The target is the elongation factor EFG domain-containing protein from Ecdysozoa.

Target sequence: MGKWQVLEPIMNVEVSCPSEYQGELIGQVSRRNGVLISTDDSNNWFTINAEVPLNDMFGFATELRSSTQGKGDYTMEYCRYSPARADLTQHLIEQYNQQLEANRLMKKKNK

Starting binder sequence: PSVRELAIEMGEAFRNIVLGIDEEAAIRRFNRALRELRRLYEVDELLVLPLYREDEGPDRNIVLVRVRYIDKDDPDREERELEIELPN

This is the structural model for those sequences.
């Protein structure tokens, strides 16, 4: 049984909000395994540039909107890929193996 | 474009990125599809994941794409889910 490898896209994410919410933004990016590249706090606006796995960005729009009273926003673009973290890899492999097992039972007599 | 079309575009683009096939164009295609998806839909989950066996290498990958979303024009705000598998 060969081992599966899972790759995930790492996104360059730019997040901004009024400066009063900067603690929320930093926390949210950190909890999503983001690596902070830079920050800027000028004209009462706070901006983060970070690298965040795409797979950890789900729910971010909702959380950002809720924690910044609708005033936060973000954009993201592909940056690079890397091996997915072990917990994500294990979860996806288990799901995929379950799907393959179901398909194998349906097709086993065709071999 | 539909969510299915955009998911296929993102999955195919990421496959090409991983394989090193026309990488700059694939990155532009990936980003364009992502921007369009986020423009038309409220996206709660997006996974774009090539997976492959170590002993076969990335040339024989499968790309899983899952999208959970709300159509911005839907007054009922019904959440929908699409999952596709792009074979090698």
């Amino acid at each position: 049984m060969g081992k599966w490898q899972v790759l995930e896209p790492i996104m360059n994410v730019e997040v901004s909000c009024p400066s009063e919410y900067q603690g929320e933004l930093i926390g949210q990016v950190s909890r999503r395994n983001g690596v902070l590249i830079s920050t800027d706090d000028s004209n009462n606006w706070f901006t983060i540039n970070a690298e965040v796995p795409l797979n950890d960005m789900f729910g971010f729009a909702t959380e950002l909107r809720s924690s910044t009273q609708g005033k936060g926003d973000y954009t993201m673009e592909y940056c690079r890929y890397s091996p997915a973290r072990a917990d994500l890899t294990q979860h996806l492999i288990e799901q995929y193996n379950q799907q393959l097992e179901a398909n194998r039972l349906m097709k086993k007599k065709n071999k | 474009p539909s969510v299915r079309e955009l998911a296929i575009e993102m999955g195919e683009a990421f496959r090409n990125i991983v394989l090193g096939i026309d990488e700059e164009a694939a990155i532009r295609r990936f980003n364009r599809a992502l921007r369009e998806l986020r423009r038309l839909y409220e996206v709660d989950e997006l996974l774009v994941l090539p997976l492959y066996r170590e002993d076969e290498g990335p040339d024989r990958n499968i790309v899983l794409v899952r999208v959970r979303y709300i159509d911005k024009d839907d007054p009922d705000r019904e959440e929908r889910e699409l999952e596709i598998e792009l074979p090698n």

All structures and outcomes here are computed, so experiments might show something different.

Does predicted binding get worse or better with V to S at position 18 and L to E at position 49 of the binder?

Prediction: Far worse, so the starting binder remains the best design so far. Its V18 rests on target L7 and Y81, and its L49 on target V6, E8 and L92. The variant cannot be placed reliably. Polar groups probably suit these largely nonpolar patches poorly, though neither substitution is tested alone.

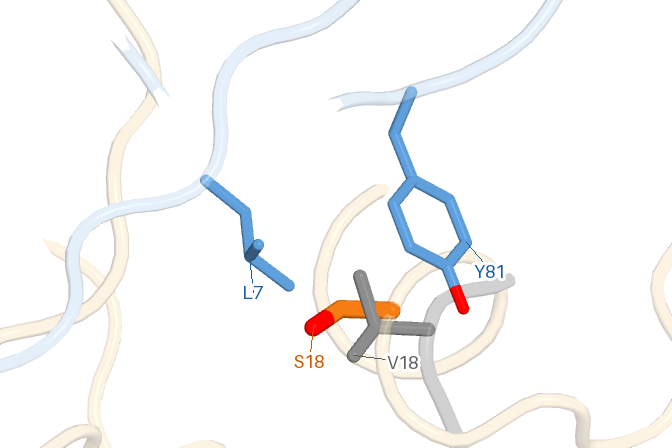
V to S at position 18, overlaid on the earlier pose, with the old side chain gray, the new orange, and target L7 and Y81 blue. Dashes in these pictures mark polar contacts in a single prediction; some don't hold up in repeat predictions, and the text doesn't count them.

Would R to Q at position 38 tighten or loosen the modelled grip?

Prediction: Neither, likely, and it is not kept. Arginine lies against target Y74 and hydrogen-bonds to its backbone. Glutamine also bonds to Y74, suggesting the charge is dispensable.

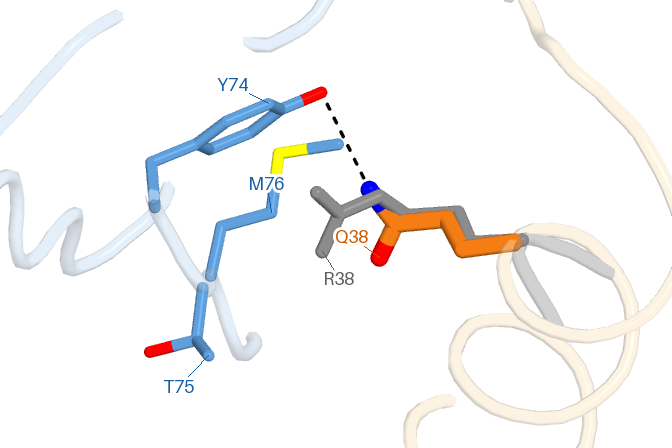
R to Q at position 38, beside target Y74, T75 and M76.

Statement: L to V at position 64 would impair predicted recognition. True?

Prediction: Not true; recognition stays steady. Leucine only grazes target Y96, while valine settles against it without apparent benefit. Leucine stays.

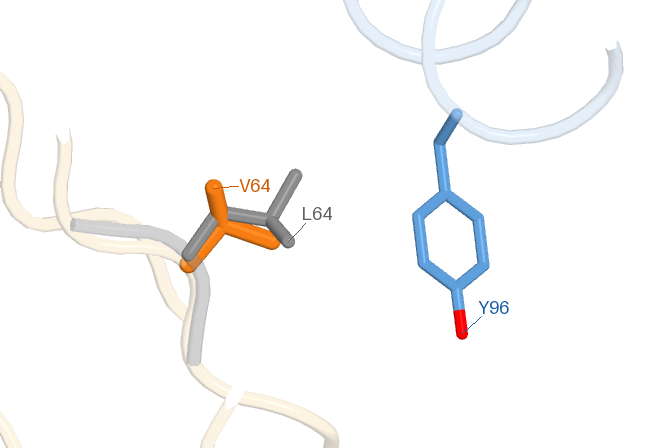
L to V at position 64, beside target Y96.

Is binding expected to get worse or better with I to V at position 27 and I to Q at position 62?

Prediction: Most likely neither, and both are set aside. Valine preserves the contact with target Y78. Glutamine still lies against target Y96 and adds a hydrogen bond, so this site seems to tolerate polarity.

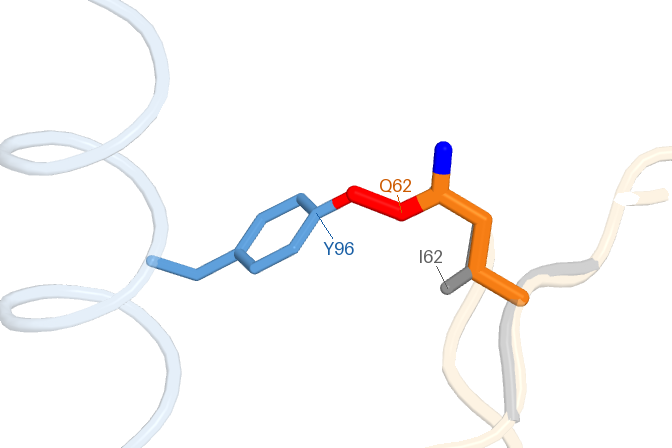
I to Q at position 62, beside target Y96.

Would F to E at position 30 tighten or loosen the predicted grip?

Prediction: Loosen it greatly, so phenylalanine stays. Its ring reaches from the binder's second helix to target P9, M11 and Y78. Glutamate yields no dependable pose, probably because burying a charge in this hydrophobic patch is costly.

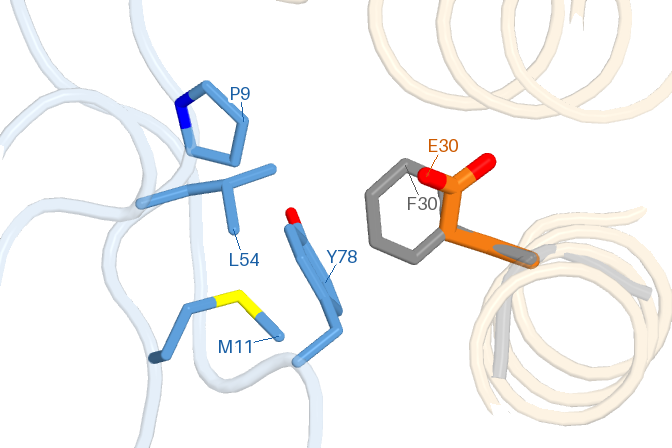
F to E at position 30, with target P9, M11, L54 and Y78.

Statement: L to M at position 51 would impair modelled recognition. True?

Prediction: Not true; recognition improves, making this the best design so far. Leucine, on the binder's first strand, touches target W4, V6 and Y96. Methionine keeps W4 and V6 and reaches I93 in place of Y96. Its longer, flexible side chain may fit better between the target's strand and helix.

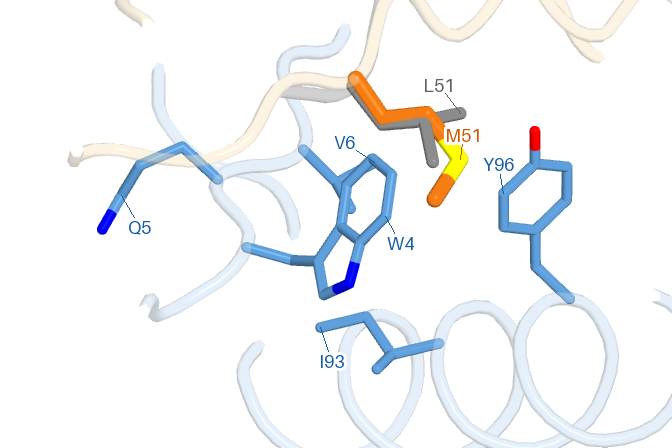
L to M at position 51, with target W4, V6, I93 and Y96.

Does computed binding get worse or better with F to I at position 14 and F to E at position 30?

Prediction: Far worse, and both are dropped. F14, in the binder's first helix, covers target E8, P9, Y78 and Y81, while isoleucine reaches only Y81. Glutamate hydrogen-bonds to target Y81 but leaves P9 and M11. One polar bond seems poor compensation for two aromatic rings.

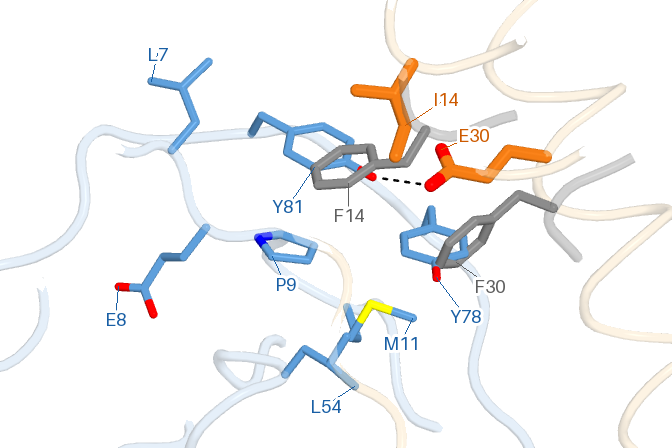
F to I at position 14 and F to E at position 30, with target P9, M11, Y78 and Y81.

Would I to P at position 62 tighten or loosen the expected grip?

Prediction: Loosen it, so isoleucine stays. Both residues touch target Y96. Since glutamine is tolerated here, the likely problem is proline's constrained backbone and missing amide hydrogen, which suit the binder's second strand poorly.

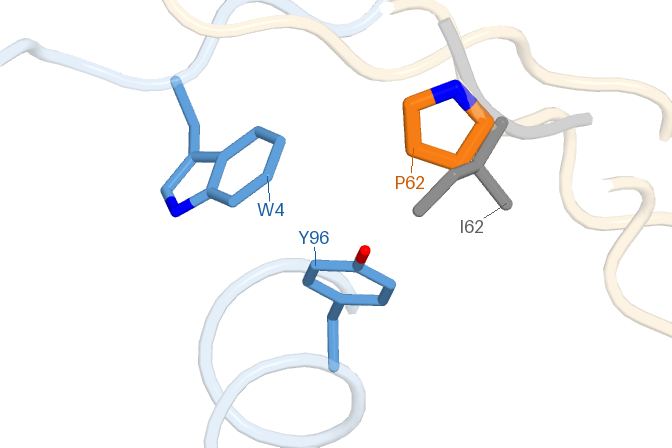
I to P at position 62, beside target W4 and Y96.

Statement: L to Q at position 47 with Y to K at position 52 would impair predicted recognition. True?

Prediction: True, recognition suffers, and neither is kept. Glutamine only brushes target N55, where leucine sits snugly. Lysine retains the backbone hydrogen bond to target Q5 but loses tyrosine's packing against Q5 and L7. Either loss could contribute.

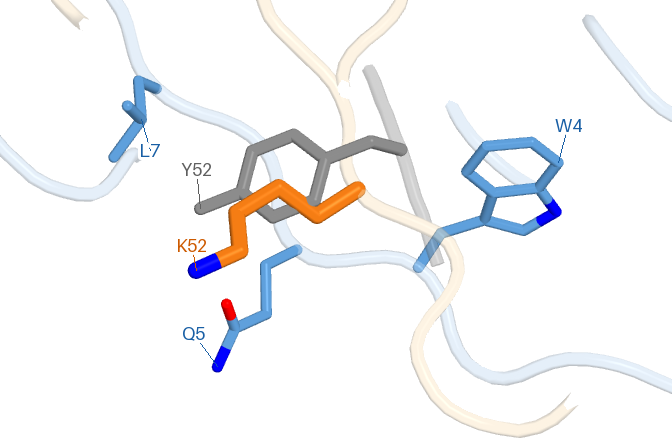
Y to K at position 52, with target W4, Q5 and L7.

Does predicted binding get worse or better with Y to A at position 52?

Prediction: Far worse, so tyrosine stays. The backbone bond to target Q5 survives, but the ring's contacts with Q5 and L7 vanish, as does binder E54's hydrogen bond to Q5. Strand pairing apparently needs side-chain support here.

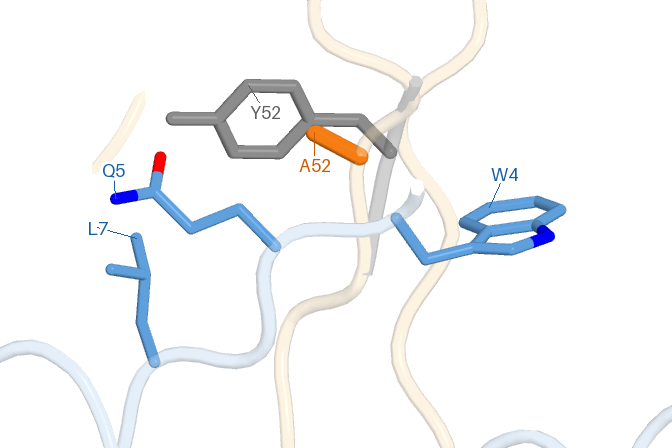
Y to A at position 52, with target W4, Q5 and L7.

Would L to I at position 47 and E to I at position 85 tighten or loosen the modelled grip?

Prediction: Neither, likely, and they are not carried forward. Binder position 47 eases off target N55, while position 85, on the third strand, still meets target Y96. Binder Y52 loses touch with target L7, suggesting that contact is expendable.

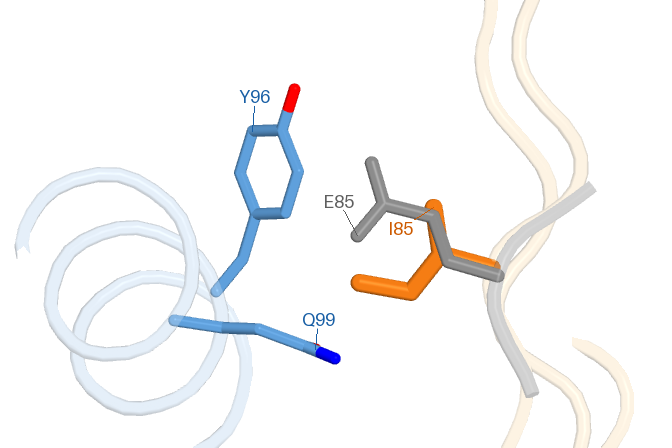
E to I at position 85, beside target Y96 and Q99.

Statement: I to P at position 17 would impair computed recognition. True?

Prediction: True, and severely, so isoleucine stays. It nestles against target Y78 and Y81, whereas proline makes no lasting contact. Proline probably distorts the first helix too, since binder F14 loses target E8 and binder V18 loses target L7.

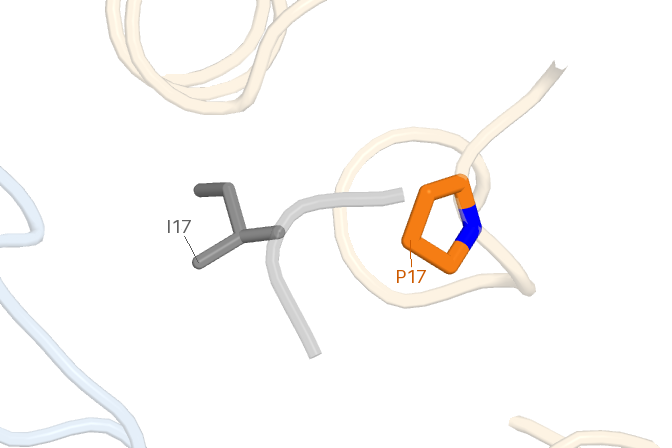
I to P at position 17, with the old binder overlaid on the new pose.

Is binding expected to get worse or better with F to V at position 14 and L to E at position 46?

Prediction: Far worse, and both are discarded. Valine keeps target Y81 but gives up the ring's contacts with E8, P9 and Y78. Glutamate meets target L54 as leucine does, but puts a charge against a hydrophobic side chain. Either substitution could be responsible.

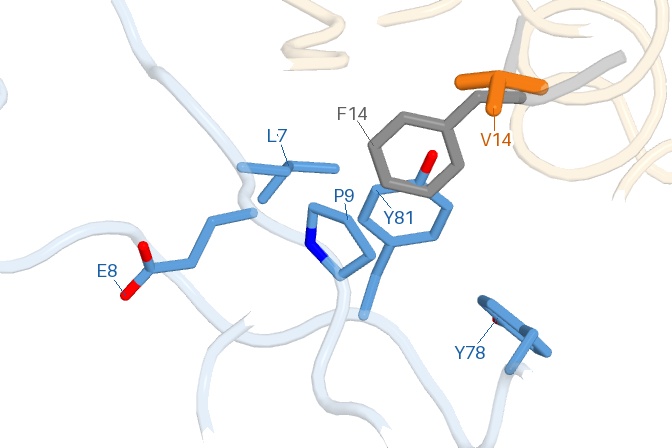
F to V at position 14, with target E8, P9, Y78 and Y81.

Would D to V at position 44 and R to D at position 53 tighten or loosen the predicted grip?

Prediction: Loosen it greatly, so neither is kept. Binder position 44 only skims target F58 and G59 either way. Arginine lies along target G2 and W4, whereas aspartate hardly reaches K3 and W4. Losing arginine's contact with the tryptophan ring may matter, but that effect is not isolated.

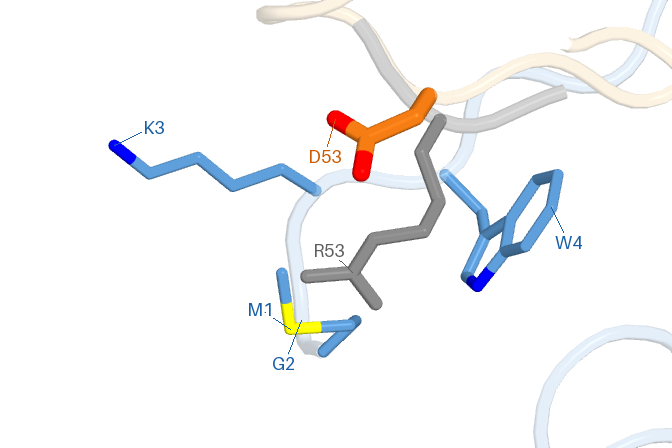
R to D at position 53, with target G2, K3 and W4.

Statement: F to H at position 30 with Y to E at position 52 would impair modelled recognition. True?

Prediction: True, recognition falls sharply, and both are dropped. Phenylalanine covers target P9, M11 and Y78, and tyrosine covers target Q5 and L7. The variant has no trustworthy pose, plausibly because the more polar replacements cannot reproduce that packing.

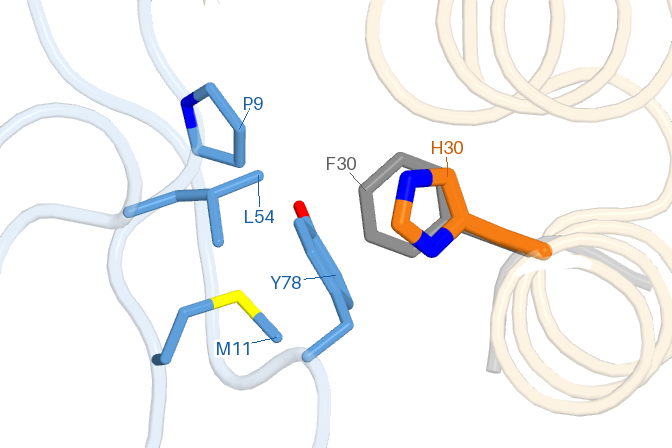
F to H at position 30, overlaid on the earlier pose, with target P9, M11, L54 and Y78.

Does computed binding get worse or better with I to R at position 17 and L to F at position 46?

Prediction: Far worse, and neither is retained. Arginine still touches target Y78 and Y81, and phenylalanine still touches target L54, so the contacts do not explain the result. A partly buried charge or crowding is possible.

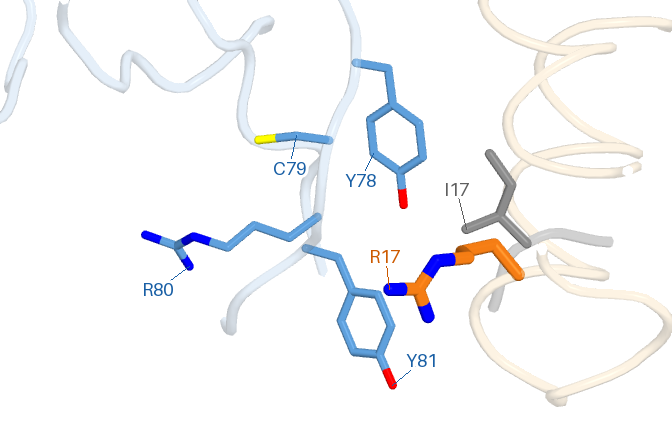
I to R at position 17, with target Y78, R80 and Y81.

Would V to I at position 18 and P to A at position 50 tighten or loosen the expected grip?

Prediction: Tighten it, and both join M51 in the best design so far. Isoleucine keeps valine's contacts with target L7 and Y81. Alanine gives up proline's packing against L7 but preserves the backbone hydrogen bond. Binder F14, L47 and V48 gain target L7, L88 and P9, respectively, while binder Y52 and E54 lose some packing. The interface may settle more closely, though neither substitution can be credited alone.

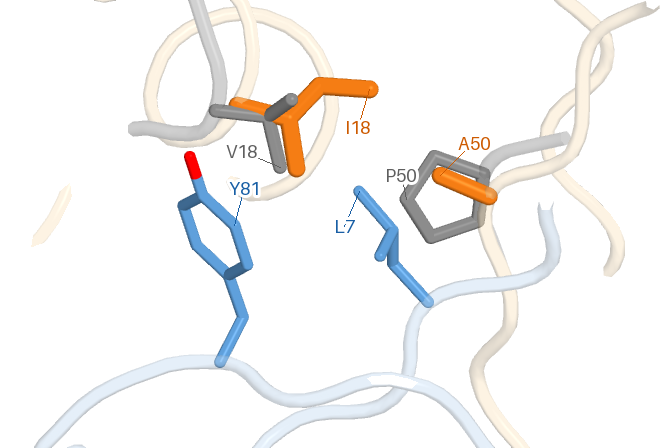
V to I at position 18 and P to A at position 50, beside target L7 and Y81.

Statement: I to Q at position 27 with L to Q at position 47 would impair predicted recognition. True?

Prediction: Not true; recognition holds steady, and neither is adopted. Binder Q27 still meets target Y78, while Q47 trades packing against target N55 and L88 for a hydrogen bond to N55. A new salt bridge from binder R35 to target E77 may offset losses, including binder F30's contacts with target P9 and M11.

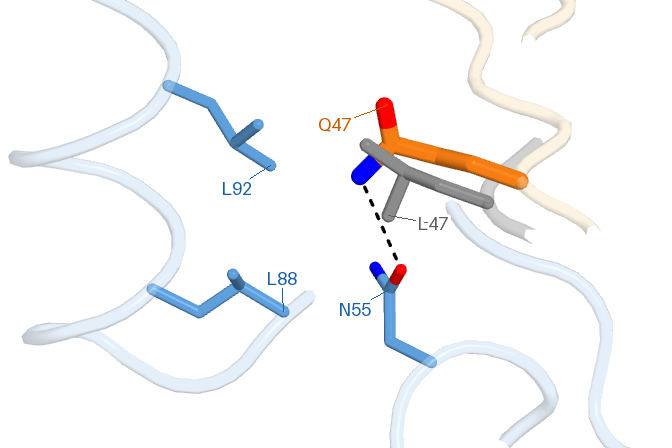
L to Q at position 47, with target N55, L88 and L92.

Does modelled binding get worse or better with R to F at position 38?

Prediction: Most likely neither, so arginine stays. Phenylalanine exchanges the hydrogen bond and packing at target Y74 for contact with target M76, apparently an even trade.

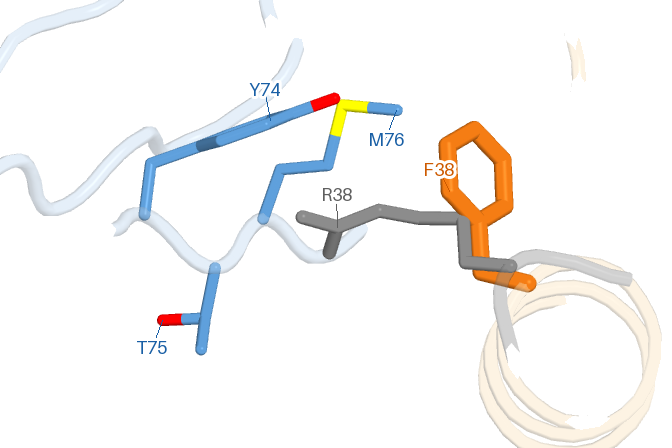
R to F at position 38, beside target Y74, T75 and M76.

The best design overall combines V to I at position 18, P to A at position 50 and L to M at position 51, and is predicted to bind far better than the start.

Final binder sequence: PSVRELAIEMGEAFRNIILGIDEEAAIRRFNRALRELRRLYEVDELLVLAMYREDEGPDRNIVLVRVRYIDKDDPDREERELEIELPN

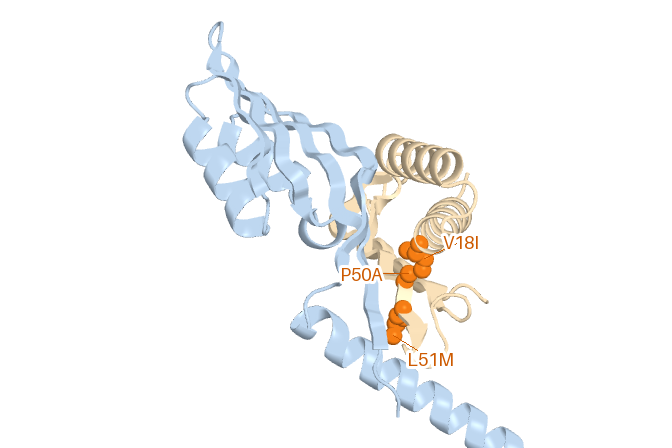
The final complex, with the target pale blue, the binder pale orange and the substituted side chains as orange spheres.

The predictions favor a binder that pairs its backbone with target K3, Q5 and L7 and supports the pairing with side chains. These include flexible, hydrophobic M51 against target W4 and V6, aromatic Y52 over target Q5, and possibly R53 along target W4. On the binder's helices, they favor aromatic F14 and F30 and aliphatic I17 and I18 over the target patch of L7, P9, M11, Y78 and Y81. The benefit of I18 is seen only together with A50, and the evidence for F14 also comes from paired substitutions.

Binder positions 27, 38, 47, 64 and 85 appear more forgiving. The predictions argue against proline at 17 or 62, a negative charge at 30, and removing the ring at 52. Less directly, they discourage smaller side chains at 14 and polar or charged ones at 17, 18, 46 and 49.